The nanobody covered a patch of its target, a leucine-rich repeat domain-containing protein from Flavobacteriia, made up of a short, nonpolar strand, several loops and the edges of nearby helices.

Target sequence: MPELNDAGLAYYLRDVIGINMLDLNETEITNEAIKILTTLLYIDELQLKGCVKIDDACIPDLNKLVSLKFLHLKDTSITIDGILQLKDLTDLSTLLFSVDDIAVIKDKMLLLQEMLPDCNFVVNGTPYVF

Starting nanobody: EVQLVESGGGLVQAGDSLRLSCTASGRTSSIKLMAWFRQAPGKEREFVSVISISTGKTDYADSVRGRFSISADSAKNTVYLQMNSLKPEDTAVYYCAVPPNPSVVRRSIEGAADHWGQGTQVTVSS

Here is the predicted structure of the unmutated complex.
């Protein structure tokens, strides 16, 4: 649904209380869409690949989605510094994201592993090896 | 299979409080939501309240919002319904239920539960 925006999402979710998996890849949603998702009683998997209008300002709201087991953030404007703030997503088993230069993130990845020790990380499309 | 056992019903006067309990046993690891429904004599069963087991977030029917409170003790596989400021119109058989687990769950969880308890009677006299 590449034409989906925040208003379309709000309309779709107006009577929804729980979702197993929500695919919003390549859509026009913004940080406000993440705030809308916080109204759900639970969401287990969220795919935001290629949502270029989403950046670190949504991190506080993402951190409220505490039932997430799978989160796909590749090709968004979210940074590894924002990802390091997702401390409440303790059930997360898979986190996919992108970085500009994978060669310089080792220290931050060690912090991320300490924060989410049971999570598998996929960085720039490749499982991250520590 | 899941078994649900309600308790705590009884006869009370208008304005009183009552706390219902529901304990789940069996294959409980897949339960995402636990809900309370009620059915008054001559009426259809209606939604009362729901709680997400994983997040603790809750929702309520408008008729009970502000008076009833749902909570869970996940260590005991038990949910509670605290009913305050009871009215004669709250008189009903109260059922604990596990709604189905489709990919999308909507607010109107009417009639769509996979598992039901046998119910507990609440009677509120005027």
């Amino acid at each position: 649904m590449p034409e989906l925006n925040d208003a379309g999402l709000a309309y779709y979710l107006r009577d929804v209380i729980g979702i197993n998996m929500l695919d919003l890849n390549e859509t026009e949603i913004t940080n406000e869409a993440i705030k809308i998702l916080t109204t759900l009683l639970y969401i287990d998997e969220l795919q935001l690949k290629g949502c270029v209008k989403i950046d670190d300002a949504c991190i506080p709201d993402l951190n409220k989605l505490v039932s997430l087991k799978f989160l796909h953030l590749k090709d968004t404007s979210i940074t590894i510094d924002g990802i390091l703030q997702l401390k409440d997503l303790t059930d997360l088993s898979t986190l996919l994201f992108s970085v500009d230069d994978i060669a310089v993130i080792k220290d931050k990845m060690l912090l991320l592993q300490e924060m989410l020790p049971d999570c598998n990380f996929v960085v720039n499309g490749t499982p991250y090896v520590f | 299979e899941v078994q649900l056992v309600e308790s705590g019903g009884g006869l009370v006067q208008a304005g009183d409080s009552l706390r219902l309990s529901c304990t789940a046993s069996g294959r409980t690891s897949s339960i995402k939501l636990m809900a309370w429904f009620r059915q008054a004599p001559g009426k259809e069963r209606e939604f009362v309240s729901v709680i997400s087991i994983s997040t603790g977030k809750t929702d309520y029917a408008d008729s009970v919002r502000g008076r009833f409170s749902i909570s869970a003790d996940s260590a005991k596989n038990t949910v509670y319904l605290q009913m305050n400021s009871l009215k004669p119109e709250d008189t009903a058989v109260y059922y604990c239920a596990v709604p189905p687990n489709p990919s999308v769950v909507r607010r109107s969880i009417e009639g769509a539960a996979d598992h039901w308890g046998q119910g507990t009677q609440v009677t509120v006299s005027s």

Residues are numbered sequentially along each chain, without an antibody scheme. All structures and binding effects here were computed, not measured, and may be mistaken.

At the start, the binder's CDR3 ran along target residues D15 to N20, forming backbone hydrogen bonds. CDR1 and CDR2 gathered around target L41 and Y42, with a salt bridge from binder K32 to target D44. Each round edited the best design so far, called the parent.

## Round 1

K32R in CDR1, V50W in CDR2, and N101H and V104S in CDR3 together gave a far poorer predicted binder. No reliable pose emerged, so the new contacts are unknown. Tryptophan may have crowded a position that had only grazed target L41, and serine offered less nonpolar surface for target V16, but neither edit was isolated. The parent was kept.

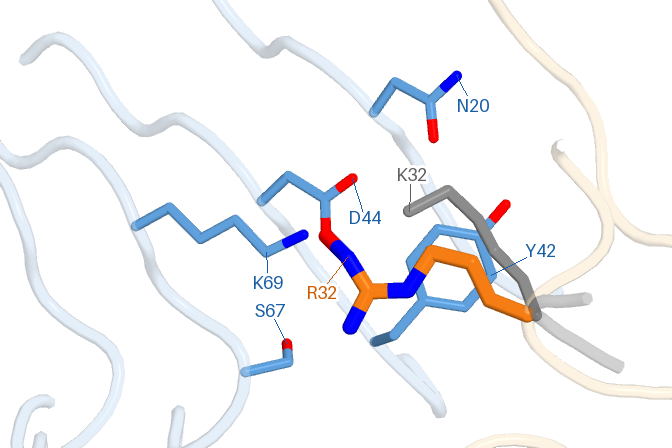
Binder edit K32R near target N20, Y42, D44, S67 and K69, with the old side chain gray, the new one orange and target residues blue. In every panel, a dashed line is a polar contact in that particular model; the text counts only contacts that most of the models share.

## Round 2

The CDR3 edits S103D, G111E, A112S and A113M were predicted to be tolerated, without displacing the parent. D103 kept the backbone pairing with target N20 and added a hydrogen bond to it, as suits a carboxylate beside an amide. The other edited positions made no lasting target contact. Elsewhere, gains such as binder V104 packing on target I19 came with lost packing on target G18 and V16.

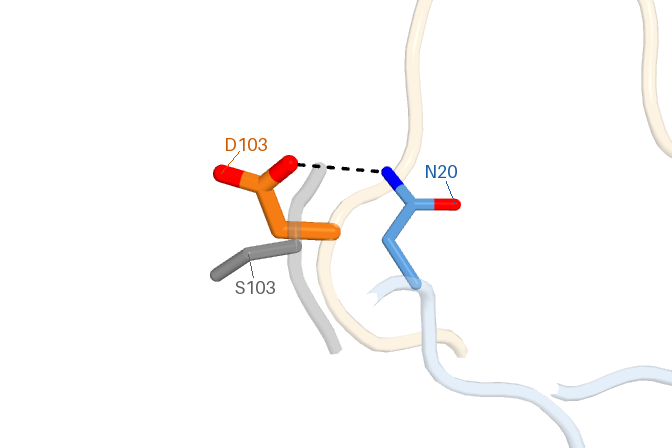
Binder edit S103D beside target N20.

## Round 3

Predicted affinity was essentially unchanged by K57R in CDR2 with P102I, V104T and R106K in CDR3. R57 retained the hydrogen bonds to the target backbone at T38 and L40 and also reached that of K64. T104, similar in shape to valine, still lay against target V16. I102 lost the backbone hydrogen bond to target N20, and K106 lost the salt bridge to target D15 while still packing on D15 and V16. Gains and losses may have cancelled, and the parent stayed.

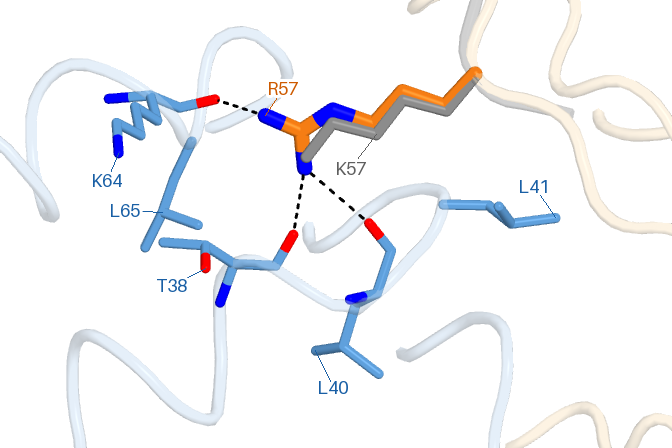
Binder edit K57R with target T38, L40, L41, K64 and L65.

## Round 4

L33W in CDR1, K57V in CDR2, and S103I and V104K in CDR3 were predicted to be severely damaging and were dropped. The variant could not be placed with confidence. Valine could not supply the side-chain hydrogen bonds of binder K57, lysine brought charge to a position facing target V16, and tryptophan added bulk where leucine had met target Y42. Any of these could have contributed.

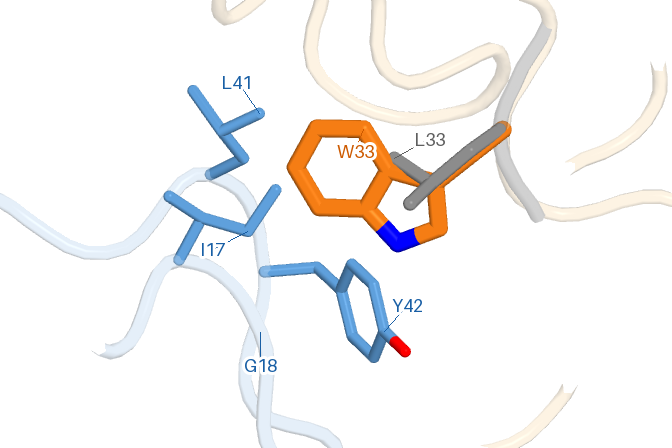
Binder edit L33W, laid onto the parent's pose, with target I17, G18, L41 and Y42.

## Round 5

With the single CDR3 edit P102A, the modelled interface improved. Proline had made a backbone hydrogen bond to target N20, whereas alanine only brushed N20 and Y42, so the contacts did not explain the gain. Removing the proline ring may have let the loop settle more comfortably. This variant became the parent.

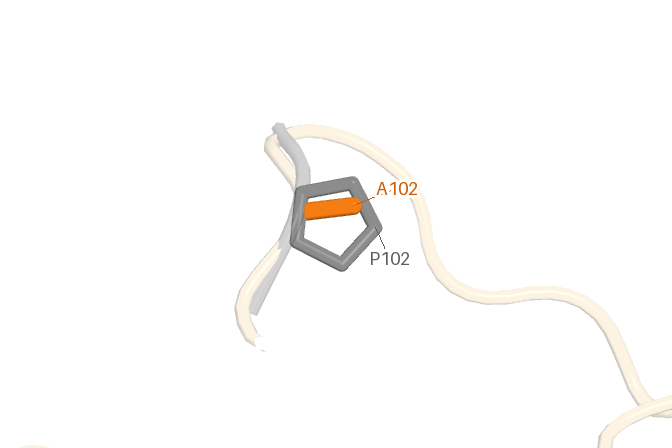
Binder edit P102A, with no target residue near enough to be drawn.

## Round 6

Predicted affinity was much lower with L33S in CDR1, V50T in CDR2, and S103D and V104T in CDR3, leaving the parent in place. No dependable pose was found. In the parent, binder L33 packed on target I17, L41 and Y42, and V50 on L41. Both CDR3 edits had appeared in tolerated combinations, so suspicion fell on the polar replacements at 33 and 50, which would poorly cover this nonpolar patch.

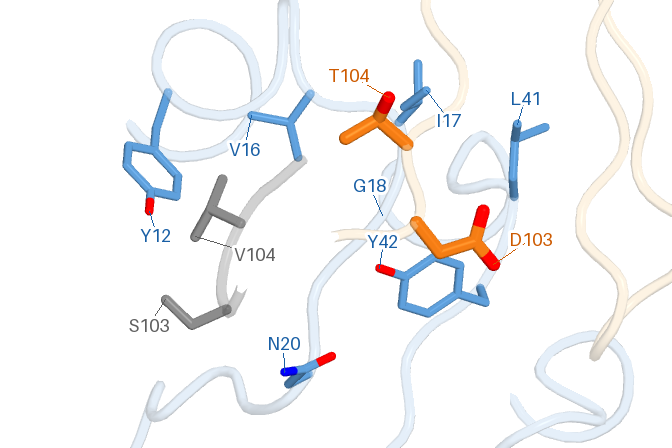
Binder edits S103D and V104T, laid onto the parent's pose, with target Y12, V16, I17, G18, N20, L41 and Y42.

## Round 7

S103Y alone, in CDR3, was expected to give a much weaker binder and was not retained. Tyrosine preserved the backbone pairing with target N20 but added no contact, and binder R106 stopped packing on target V16. That same loss had been tolerated in round 2, so it hardly accounted for the result. A large aromatic ring may simply fit badly at this polar site.

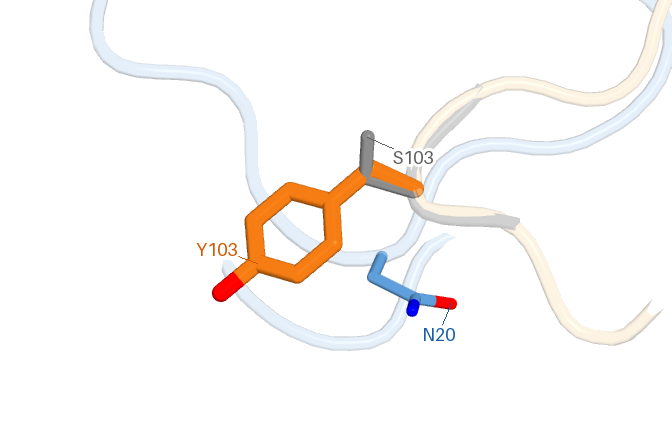
Binder edit S103Y beside target N20.

## Round 8

R106I in CDR3 lowered predicted affinity and was set aside. Arginine had packed on target D15 and V16 and formed a salt bridge with D15; isoleucine kept only the D15 packing. Since lysine had also lacked the salt bridge in round 3, a long, positively charged side chain near the aspartate may matter more than that particular bond.

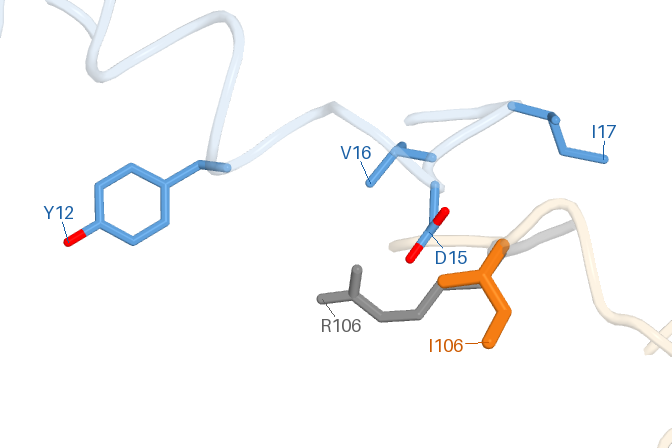
Binder edit R106I with target Y12, D15, V16 and I17.

## Round 9

The modelled interface deteriorated with S54A and T58S in CDR2 and S103P and V105Y in CDR3, so the parent stood. The CDR2 positions barely met the target before or after. P103, which has no backbone NH to donate, lost the pairing with target N20 and rested on I19. Y105 moved from target I17 and G18 to D15 and V16, while binder V104 took over the backbone bond to I17. The loop had apparently slipped along the target strand, and binder R106 lost its hold on D15.

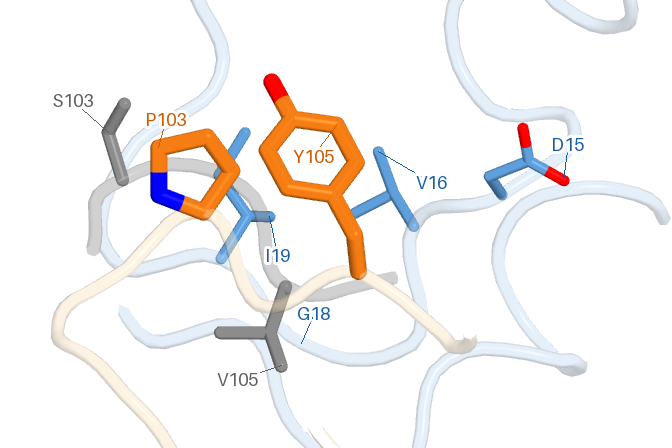
Binder edits V105Y and S103P, with the parent laid onto the new pose, beside target D15, V16, G18 and I19.

## Round 10

P100M, S103E, S108D and A113V, all in CDR3, produced a better predicted binder. E103 maintained the backbone pairing with target N20, and the other edited residues had no steady target contact. Their neighbours changed more: binder N101 and A102 gained hydrogen bonds to N20 and I109 packed on target I17, although L33 lost contact with target L41. The loop may have been better seated, but no single edit could be credited. All were carried into the new parent.

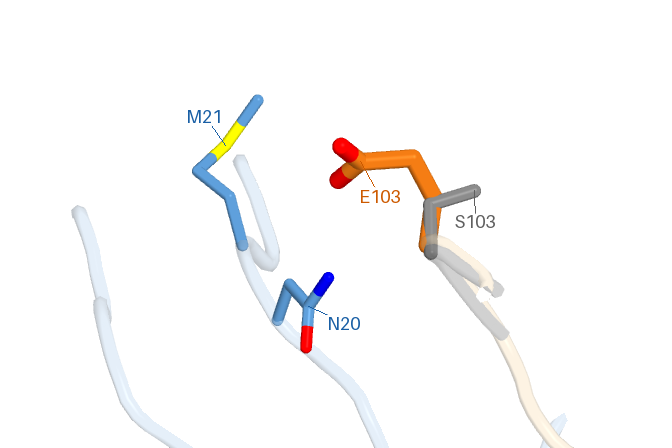
Binder edit S103E with target N20 and M21.

## Round 11

G111K in CDR3 was predicted to be strongly damaging and was discarded. Neither residue touched the target consistently. The bonds around target N20 rearranged, with binder N101 losing its hydrogen bond, and binder T55 came off target Y42 while L33 regained L41. These mixed changes explained little. Glutamate had been tolerated here among the edits of round 2, so lysine's charge, or the altered surrounding loop, seemed a likelier cause than a strict need for glycine.

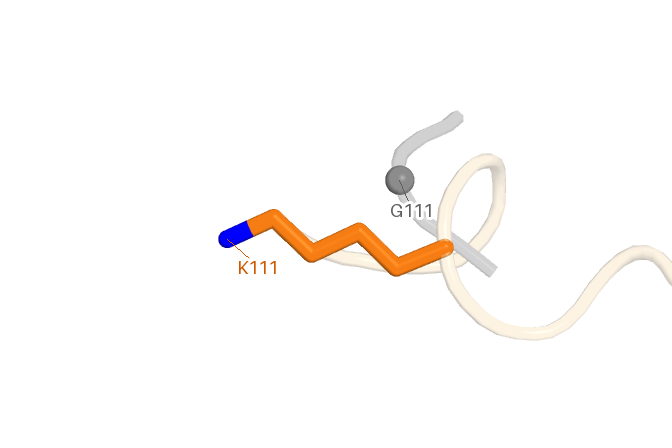
Binder edit G111K, with no target residue close enough to appear.

## Round 12

Combining L33W in CDR1, S52A in CDR2, and A102I and I109H in CDR3 gave a far weaker expected binder, and the parent remained. The pose was too uncertain to read. Alanine removed the hydroxyl with which binder S52 could bond to the backbone of target L41, and histidine replaced a nonpolar contact with target I17. Tryptophan at 33 again accompanied the loss of a credible pose, though its own share was unknown.

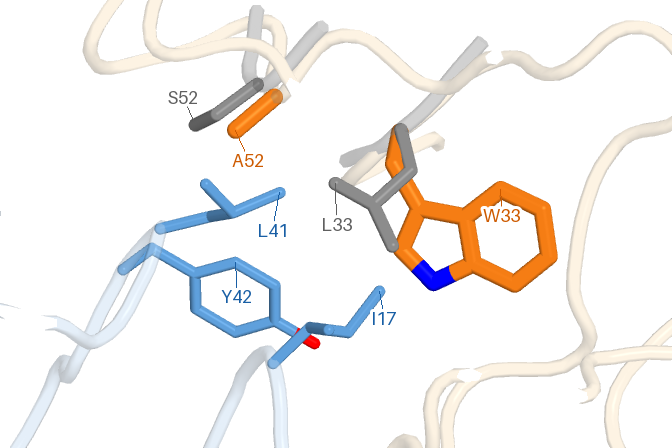
Binder edits S52A and L33W with target I17, L41 and Y42.

## Round 13

The CDR3 edit P99V was predicted to be advantageous and was adopted into the parent. Neither proline nor valine made steady contact with the target. However, binder L33 regained its packing on target L41, and E103 gained a hydrogen bond to target N20 as N101 lost one. The benefit was presumably indirect, through the shape of the loop's base.

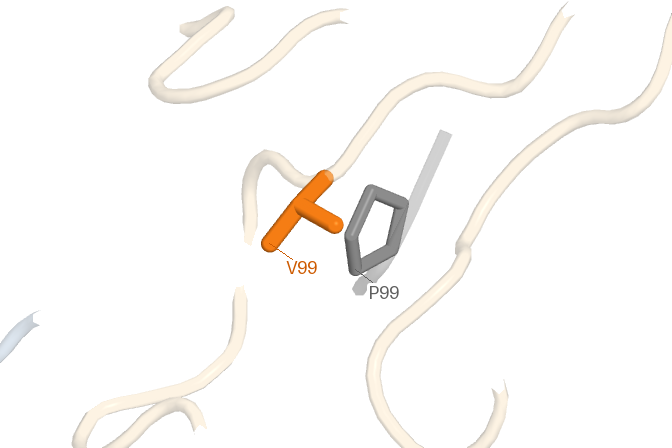
Binder edit P99V, with no target residue within drawing range.

## Round 14

With L33F alone, in CDR1, predicted affinity was far lower, and the edit was rejected. Phenylalanine packed on target L41 and Y42 as leucine had, but binder A102 lost its backbone hydrogen bond to target N20. The larger ring may have disturbed the neighbouring CDR3. Together with the earlier tryptophan and serine variants, this suggested a site suited to a medium-sized aliphatic side chain.

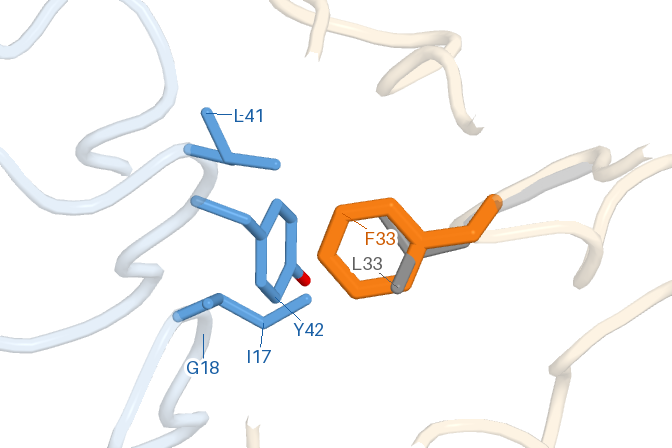
Binder edit L33F with target I17, G18, L41 and Y42.

## Round 15

The modelled interface deteriorated sharply with I53T and G56L in CDR2 and E103F and V105T in CDR3, and none was kept. The CDR2 positions stayed without steady target contacts. F103 gave up the hydrogen bonds to target N20 and packed on V16 and I19, while T105 shifted from target I17 and G18 to D15 and V16. Binder V104 lost its packing and bonded to the I17 backbone instead. As in round 9, CDR3 appeared to have slid out of register.

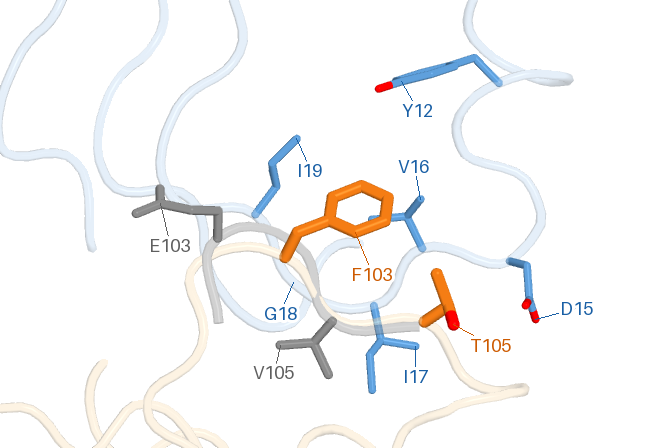
Binder edits V105T and E103F, with the parent laid onto the new pose, beside target Y12 and D15 through I19.

## The resulting design and the target's preferences

The best design came from round 13 and carried P99V, P100M, P102A, S103E, S108D and A113V, all in CDR3. It was a far better predicted binder than the start, with a confidently modelled interface.

Final nanobody: EVQLVESGGGLVQAGDSLRLSCTASGRTSSIKLMAWFRQAPGKEREFVSVISISTGKTDYADSVRGRFSISADSAKNTVYLQMNSLKPEDTAVYYCAVVMNAEVVRRDIEGAVDHWGQGTQVTVSS

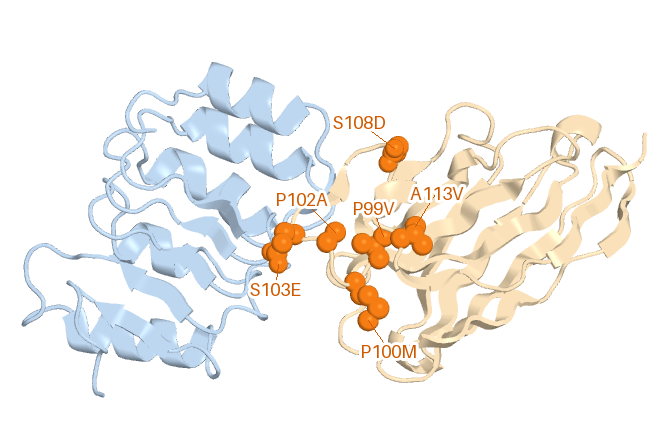
The final complex, with the target pale blue, the binder pale orange and side chains that differ from the start as orange spheres.

The predictions favored a CDR3 held in register along target D15 to N20 by backbone hydrogen bonds from binder positions 102, 103, 105 and 107. Position 103 suited serine or an acidic residue beside target N20. Binder V104, V105 and I109 supplied compact nonpolar cover for target V16, I17 and I19, and position 106 suited a long basic side chain near D15. Replacing the prolines at 99 and 102 with valine and alanine helped, apparently indirectly.

Around target L41 and Y42, the favored designs kept binder L33 for packing, S52, T55 and a basic residue at 57 for hydrogen bonds to the target backbone, and K32 opposite target D44. Apart from L33, these were never varied alone. The predictions argued against aromatic residues at 33 or 103, isoleucine at 106, lysine at 111, and combinations that shifted CDR3 along the target strand.